# Substitutions in a minibinder against an aspartate/glutamate/uridylate kinase domain

The target was an aspartate/glutamate/uridylate kinase domain-containing protein from a Verrucomicrobiota bacterium.

Target sequence: MAKRWVIKLGSGLLTRKDGKVDRVQIGRIADQVAQLMKKDIQVVIVTSGAVAAGMTAMGLDKRPKEARELQACATVGQPELMSEYGKHFRRHKLLGAQMLLTYWDLDSRACTRNARATLDLLLTRKRFVPIINENDAIADGGGRLARHSFRHRWLDDQV

Starting binder, 94 residues: SDDPVIDLNGDDVDLALAFLLILQAFEAAEDGDFDELRRLLRRAIRIARRHRGRYSRRYLRFFRRLARALDRGDYRAIKRILDRVMRRQRRRRR

The two are predicted to dock like this:
Amino acid sequence: MAKRWVIKLGSGLLTRKDGKVDRVQIGRIADQVAQLMKKDIQVVIVTSGAVAAGMTAMGLDKRPKEARELQACATVGQPELMSEYGKHFRRHKLLGAQMLLTYWDLDSRACTRNARATLDLLLTRKRFVPIINENDAIADGGGRLARHSFRHRWLDDQV
Amino acid sequence: SDDPVIDLNGDDVDLALAFLLILQAFEAAEDGDFDELRRLLRRAIRIARRHRGRYSRRYLRFFRRLARALDRGDYRAIKRILDRVMRRQRRRRR
């Protein structure tokens, strides 16, 4: 039986109705991931919500339509989201391990190979929870590149 | 690789957590650990029952069917139910 799980978290689970990151829900998810790891299950998180976290931090009332503006929001929001995961994983003596991927990484065989090797190392050491950003700025409204990348679902194939 | 990809969507973390418990129960059943299987299923069902009024009829039927099989000690039925869940998760990857 497979011992490695990819858990993809939709933004609805990670954000409150007011658009803010739901710290309580992230903590509950982290608690469950810690239980999985106690059972020797390797876990990779594919997270979302960076754009929403960025919108809140930047004081934006509406989701930007331009890809560059969405990417800017995700850049601001991503550290906030990772900090929240990190806080909850530390309570379990675990480390959230952010993996930074760009558009160009998704199309390169060399980058894909390196990303897989890094994931394998982190997962075999049992202290780490890799957290991959499902790039909301690209996937939900950023344009054709974002939809193309998720249409192939290469992250699911790499794990 | 047949590693499961678990896509947790929607806005209800309790239901998402209940499904994670169901997947752990699948692992316990594969390992033949029926004490752990029962513990995980009871916890998942308890969580799902707390929120039954806000979720799809399909999920409620699933948990009700699972609860009945658990009450009867019908582990063949439980395994069939859990195998169906795993087949659906693998299809969503494709």

All structures and binding effects described here were computed, not measured, and remain predictions however plausible they seem.

## Design 1: Leu20 to Arg

Leu20, in the binder's first helix, packed against target Gln32. With Arg there, predicted binding weakened sharply, and the starting binder remained the parent. No reliable pose emerged, but a long, charged side chain may be hard to bury against this target helix.

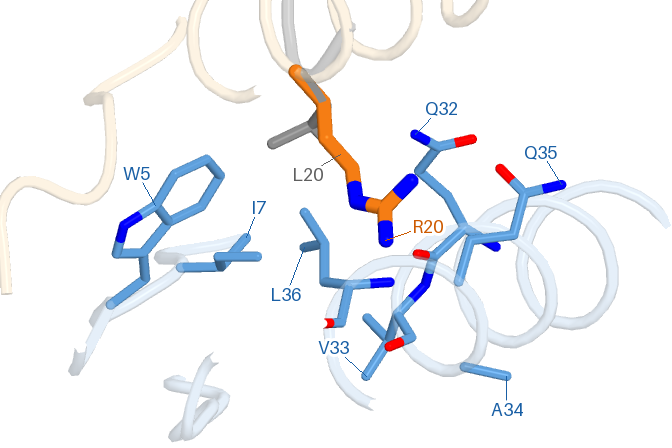
Leu20 to Arg, overlaid on the parent's pose near target Trp5, Gln32 and Leu36, with the old side chain gray, the new one orange and target residues blue. Dashes in these pictures mark polar contacts in a single prediction; the description keeps to bonds found in a majority of the models.

## Design 2: Leu8 to Phe, Asn9 to Asp, Leu17 to Phe

Leu8, in the binder's strand, packed against target Ile7 and Leu9 and made backbone hydrogen bonds with Lys8 and Gly10. Asn9 grazed target Gly10 and Leu13, while Leu17, in the first helix, lay against target Arg28, Ile29 and Gln32. The set was predicted to fall far short of the parent and was dropped. Its placement was uncertain; the aromatic rings may have crowded spaces that suited leucine.

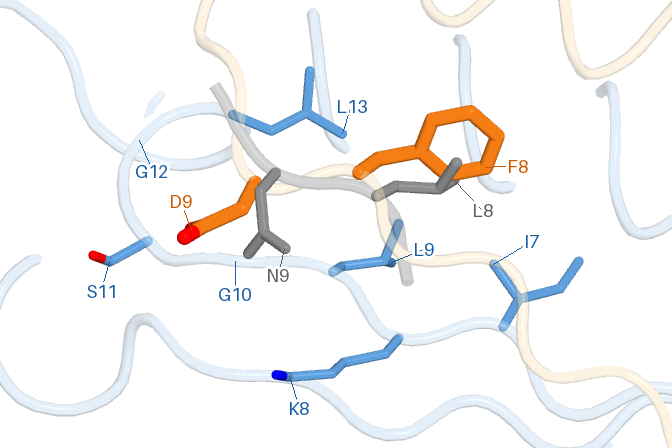
Leu8 to Phe and Asn9 to Asp, beside target Ile7 through Leu13.

## Design 3: Val13 to Pro

Val13, early in the first helix, packed against target Gln25 and Ile29. The Pro variant was a weaker predicted binder than the parent and was not kept. Pro13 touched target Leu13 and hydrogen-bonded to Gln25 through its backbone, but no longer reached Ile29. Binder Leu8 and Gly10 lost backbone bonds to target Gly10 and Leu13, respectively, suggesting that the rigid ring disturbed the preceding strand and loop.

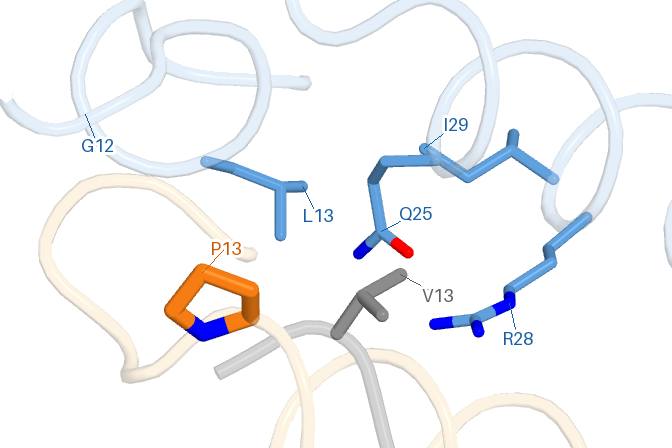
Val13 to Pro, with target Leu13, Gln25 and Ile29.

## Design 4: Leu20 to His, Glu27 to Lys, Arg93 to Tyr

In the first helix, Leu20 touched target Gln32 and Glu27 lay against target Trp5. Arg93, in the tail, brushed target Asp156. With these substitutions, predicted binding dropped steeply, so the parent stayed. No dependable pose was found. A polar residue at 20 or a positive charge near the target's lysines could each have contributed.

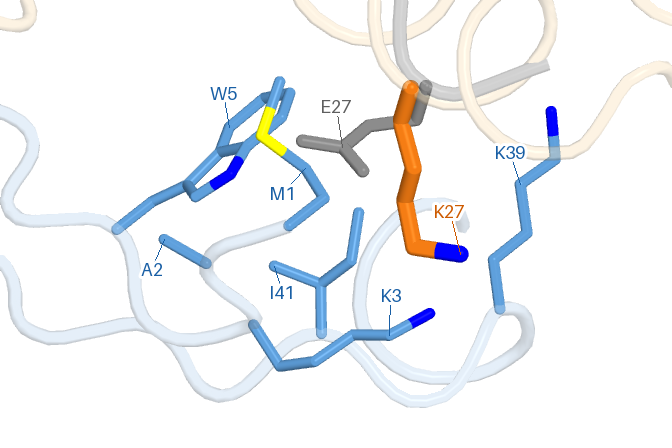
Glu27 to Lys, overlaid on the parent's pose near target Lys3, Trp5 and Lys39.

## Design 5: Leu17 to Tyr, Glu27 to Ala, Arg43 to Gln

Leu17 contacted target Arg28, Ile29 and Gln32, and Glu27 contacted target Trp5. Arg43, in the second helix, only skimmed target Gln32. The set underperformed the parent in the prediction and was set aside.

The binder shifted. Tyr17 kept Arg28 and Gln32 but lost Ile29, Ala27 met target Lys39, and Gln43 made no lasting contact. Binder Asp14 lost its salt bridge to Arg28, and binder Gly10 its backbone bond to target Leu13. These losses may have outweighed new packing elsewhere.

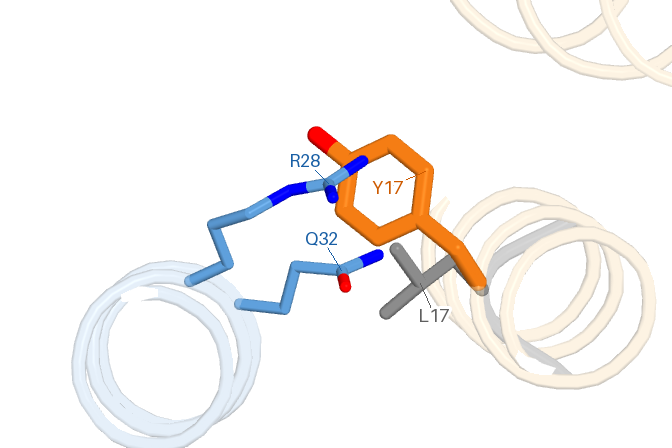
Leu17 to Tyr beside target Arg28 and Gln32, with the parent overlaid on the new pose.

## Design 6: Asp3 to Arg, Leu21 to Phe, Arg93 to Glu

Asp3, at the start of the binder's strand, packed against target Arg4. Leu21, in the first helix, and Arg93 had marginal contacts with target Gln32 and Asp156, respectively. This variant was a much weaker predicted binder and was discarded. It had no trustworthy pose, though both charge reversals plausibly put like charges together.

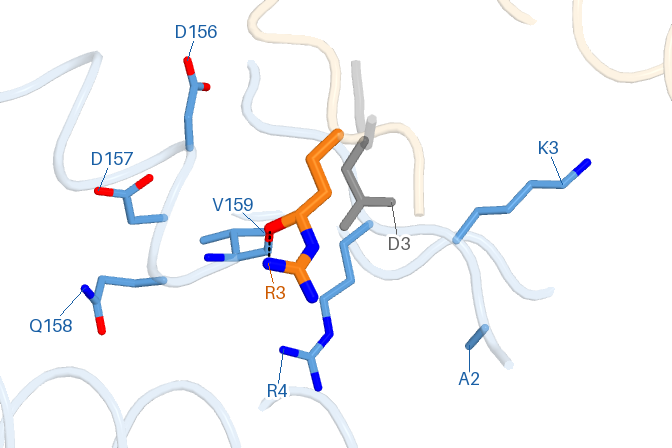
Asp3 to Arg, near target Lys3, Arg4 and Asp157.

## Design 7: Asp14 to Arg, Glu36 to Met, Arg39 to Gly

Asp14, in the first helix, formed a salt bridge with target Arg28. In the second helix, Glu36 bridged to target Lys39, and binder Arg39 sat close to that same positive charge. With all three replaced, predicted binding weakened greatly, and the parent was retained. The complex could not be modelled with confidence. Removing both acids probably cost more than relieving the repulsion could repay.

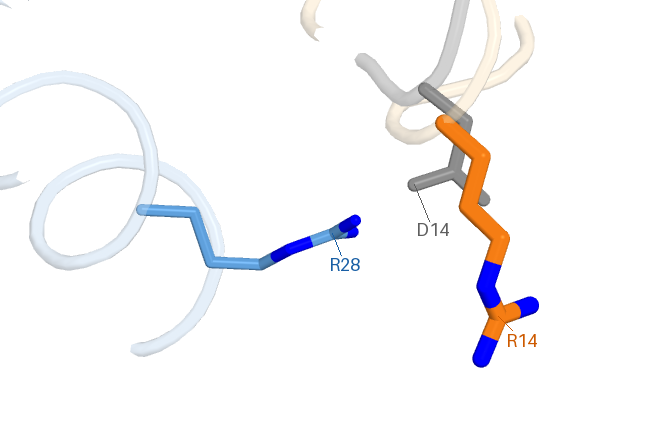
Asp14 to Arg, overlaid on the parent's pose beside target Arg28.

## Design 8: Val13 to Thr, Leu20 to Phe, Glu36 to Val

Val13 packed against target Gln25 and Ile29, Leu20 met target Gln32, and Glu36 paired with target Lys39. The set was predicted to perform far below the parent and was rejected. No pose was convincing, so the effects of added polarity, added bulk and lost charge could not be separated.

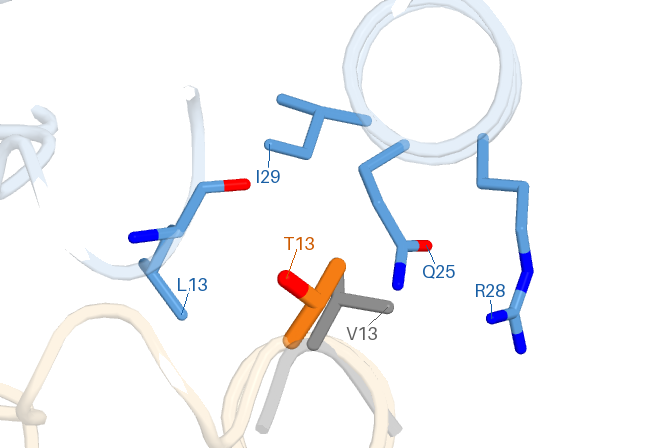
Val13 to Thr, overlaid on the parent's pose near target Gln25 and Ile29.

## Design 9: Pro4 to Trp, Leu17 to Glu, Leu20 to His

Pro4, in the strand, packed against target Trp5 and made a backbone hydrogen bond with Val6. Leu17 and Leu20 both faced the target helix bearing Gln32. The variant was a far weaker predicted binder and was not pursued. It found no settled pose, perhaps because polar side chains had replaced both leucines on the contacting face.

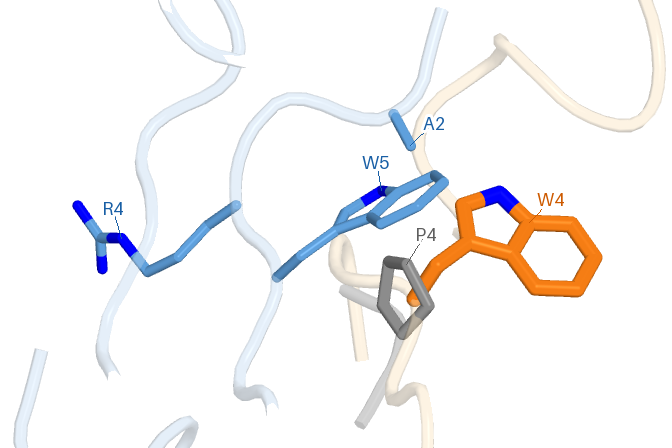
Pro4 to Trp, beside target Arg4 and Trp5.

## Design 10: Leu17 to Tyr

Leu17 rested against target Arg28, Ile29 and Gln32. With Tyr as the only change, predicted binding fell sharply, and the parent stood. No reliable placement was obtained. The larger ring may not have fitted the parent's arrangement, consistent with the shift in design 5.

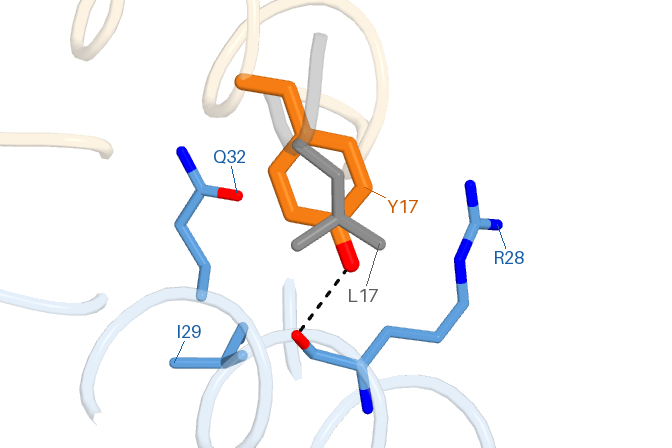
Leu17 to Tyr, with target Arg28, Ile29 and Gln32.

## Design 11: Glu36 to Gln

Glu36 formed the second helix's salt bridge to target Lys39. The Gln substitution was predicted to underperform the parent and was not adopted. Gln36 made only glancing contact with Lys39, and since its shape resembles Glu, the missing charge was a likely cause. Farther away, binder Leu8 traded target Ile7 for Leu13, and binder Gly10 lost its backbone bond to Leu13.

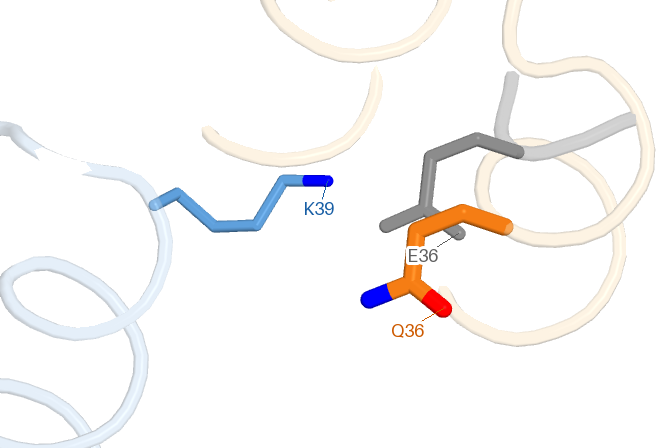
Glu36 to Gln, beside target Lys39.

## Design 12: Val13 to Ala

Val13 placed its branched side chain against target Gln25 and Ile29. The Ala variant was a weaker predicted binder, leaving the parent unchanged. Its pose was uncertain, but a lone methyl group probably filled this space less well.

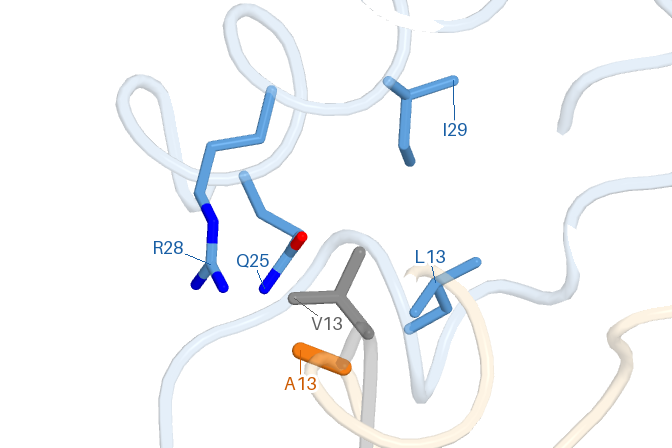
Val13 to Ala, with target Leu13, Gln25 and Ile29.

## Design 13: Val13 to Pro, Gln24 to His, Asp83 to Arg

In the first helix, Val13 touched target Gln25 and Ile29, and Gln24 touched target Leu36. Asp83, in the fourth helix, had no persistent target contact. With this set, predicted binding weakened markedly, and it was dropped. No credible pose emerged. Pro13 alone had cost less, so one or both of its companions probably added to the loss.

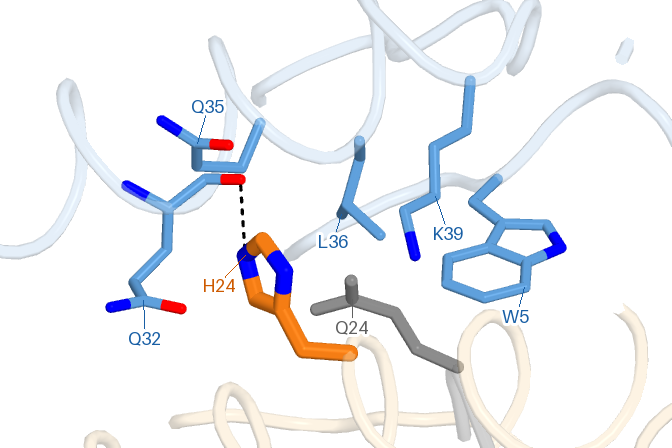
Gln24 to His, near target Trp5, Leu36 and Lys39.

## Design 14: Leu17 to Tyr, Leu40 to Gln, His51 to Ser

Leu17 packed against target Arg28, Ile29 and Gln32. Leu40, in the second helix, grazed target Lys39, and His51, in a loop, had no stable target contact. The set was predicted to outperform the parent by a wide margin and became the new parent.

The binder shifted, placing Tyr17 against target Gln32 and Leu36. Binder Asp3 gained a salt bridge to target Arg4, Leu8 reached target Leu13 while leaving Leu9, and Asn9 met target Leu155. Binder Val5 and Gln24 lost their packing on target Lys8 and Leu36, respectively.

Neither Gln40 nor Ser51 held a target contact, yet Tyr17 alone had been strongly unfavorable. One or both may have permitted a pose that accommodated the ring, though the contacts did not show how.

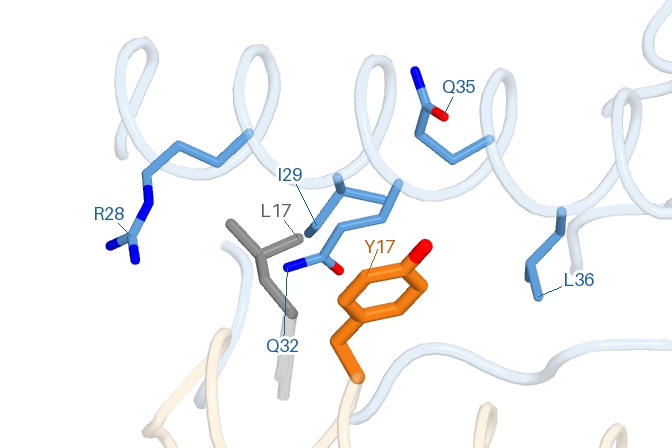
Leu17 to Tyr, with target Arg28, Gln32 and Leu36.

## Design 15: Leu23 to Ala

Leu23, in the first helix, packed against target Trp5. As a variant of the new parent, the Ala design was a much weaker predicted binder and was discarded. It gave no dependable pose. Shortening the side chain probably removed hydrophobic cover from the tryptophan ring.

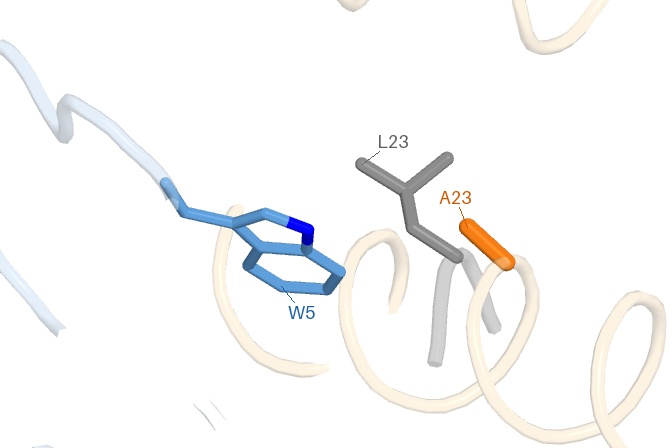
Leu23 to Ala, overlaid on the parent's pose beside target Trp5.

## Design 16: Pro4 to Arg

Pro4 lay against target Trp5 and paired through its backbone with target Val6. With Arg there, predicted binding improved, and the substitution was kept.

Binder Arg4 preserved both contacts and added a backbone hydrogen bond with target Arg4. The pose shifted, and binder Val5, Asp7 and Asn9 lost packing on target Val6, Lys8 and Leu155, respectively. Proline lacks a backbone NH, so supplying one probably extended the strand pairing. Trp4 also had an NH, but the accompanying substitutions in design 9 obscured its effect.

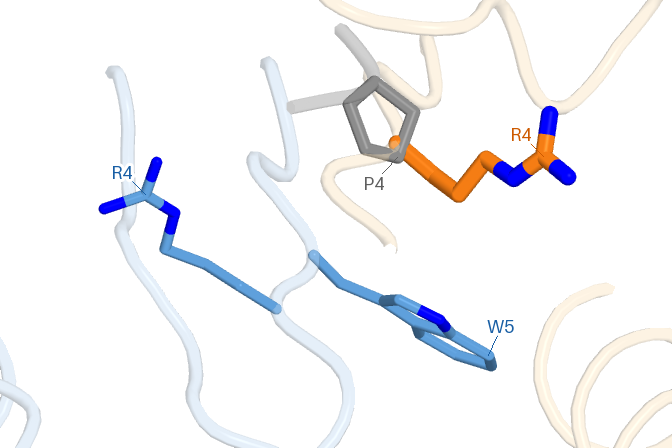
Pro4 to Arg, beside target Arg4 and Trp5.

## The resulting binder

Design 16 was the best overall, carrying Pro4 to Arg, Leu17 to Tyr, Leu40 to Gln and His51 to Ser. It was predicted to bind far better than the starting binder, with a confidently modelled interface.

Final sequence: SDDRVIDLNGDDVDLAYAFLLILQAFEAAEDGDFDELRRQLRRAIRIARRSRGRYSRRYLRFFRRLARALDRGDYRAIKRILDRVMRRQRRRRR

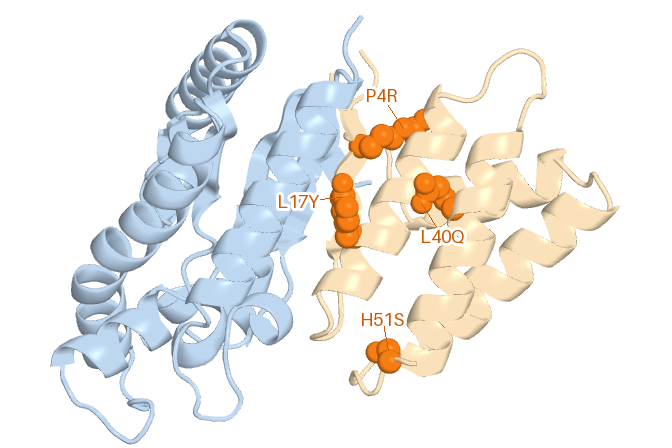
The final complex, with the target pale blue, the binder pale orange and the substituted side chains as orange spheres.

## What the target wants from a binder

The predictions favored a strand paired with the target's own. Binder residues 4, 6 and 8 bonded to the target backbone from Arg4 to Gly10, and binder Gly10 continued to target Leu13. Position 4 did better with Arg than Pro, probably because of its backbone NH.

Hydrophobic side chains carried much of the packing: Ile6, Leu20 and Leu23 against target Trp5, Leu8 and Leu20 against target Ile7, and Val13 against target Gln25, Arg28 and Ile29. Tyr17, against target Gln32, was favored only when Gln40 and Ser51 came with it.

Acidic residues appeared to suit the target's basic ones, with Asp3 beside target Arg4 and Asp14 bridging to target Arg28. Glu36 was preferred to Gln in the starting pose, although its salt bridge was absent from the final model.

The predictions argued against Ala or Pro at 13, Arg at 20 and Ala at 23. Charge reversals at 3, 14 and 27 also looked unfavorable, but were tested only alongside other substitutions.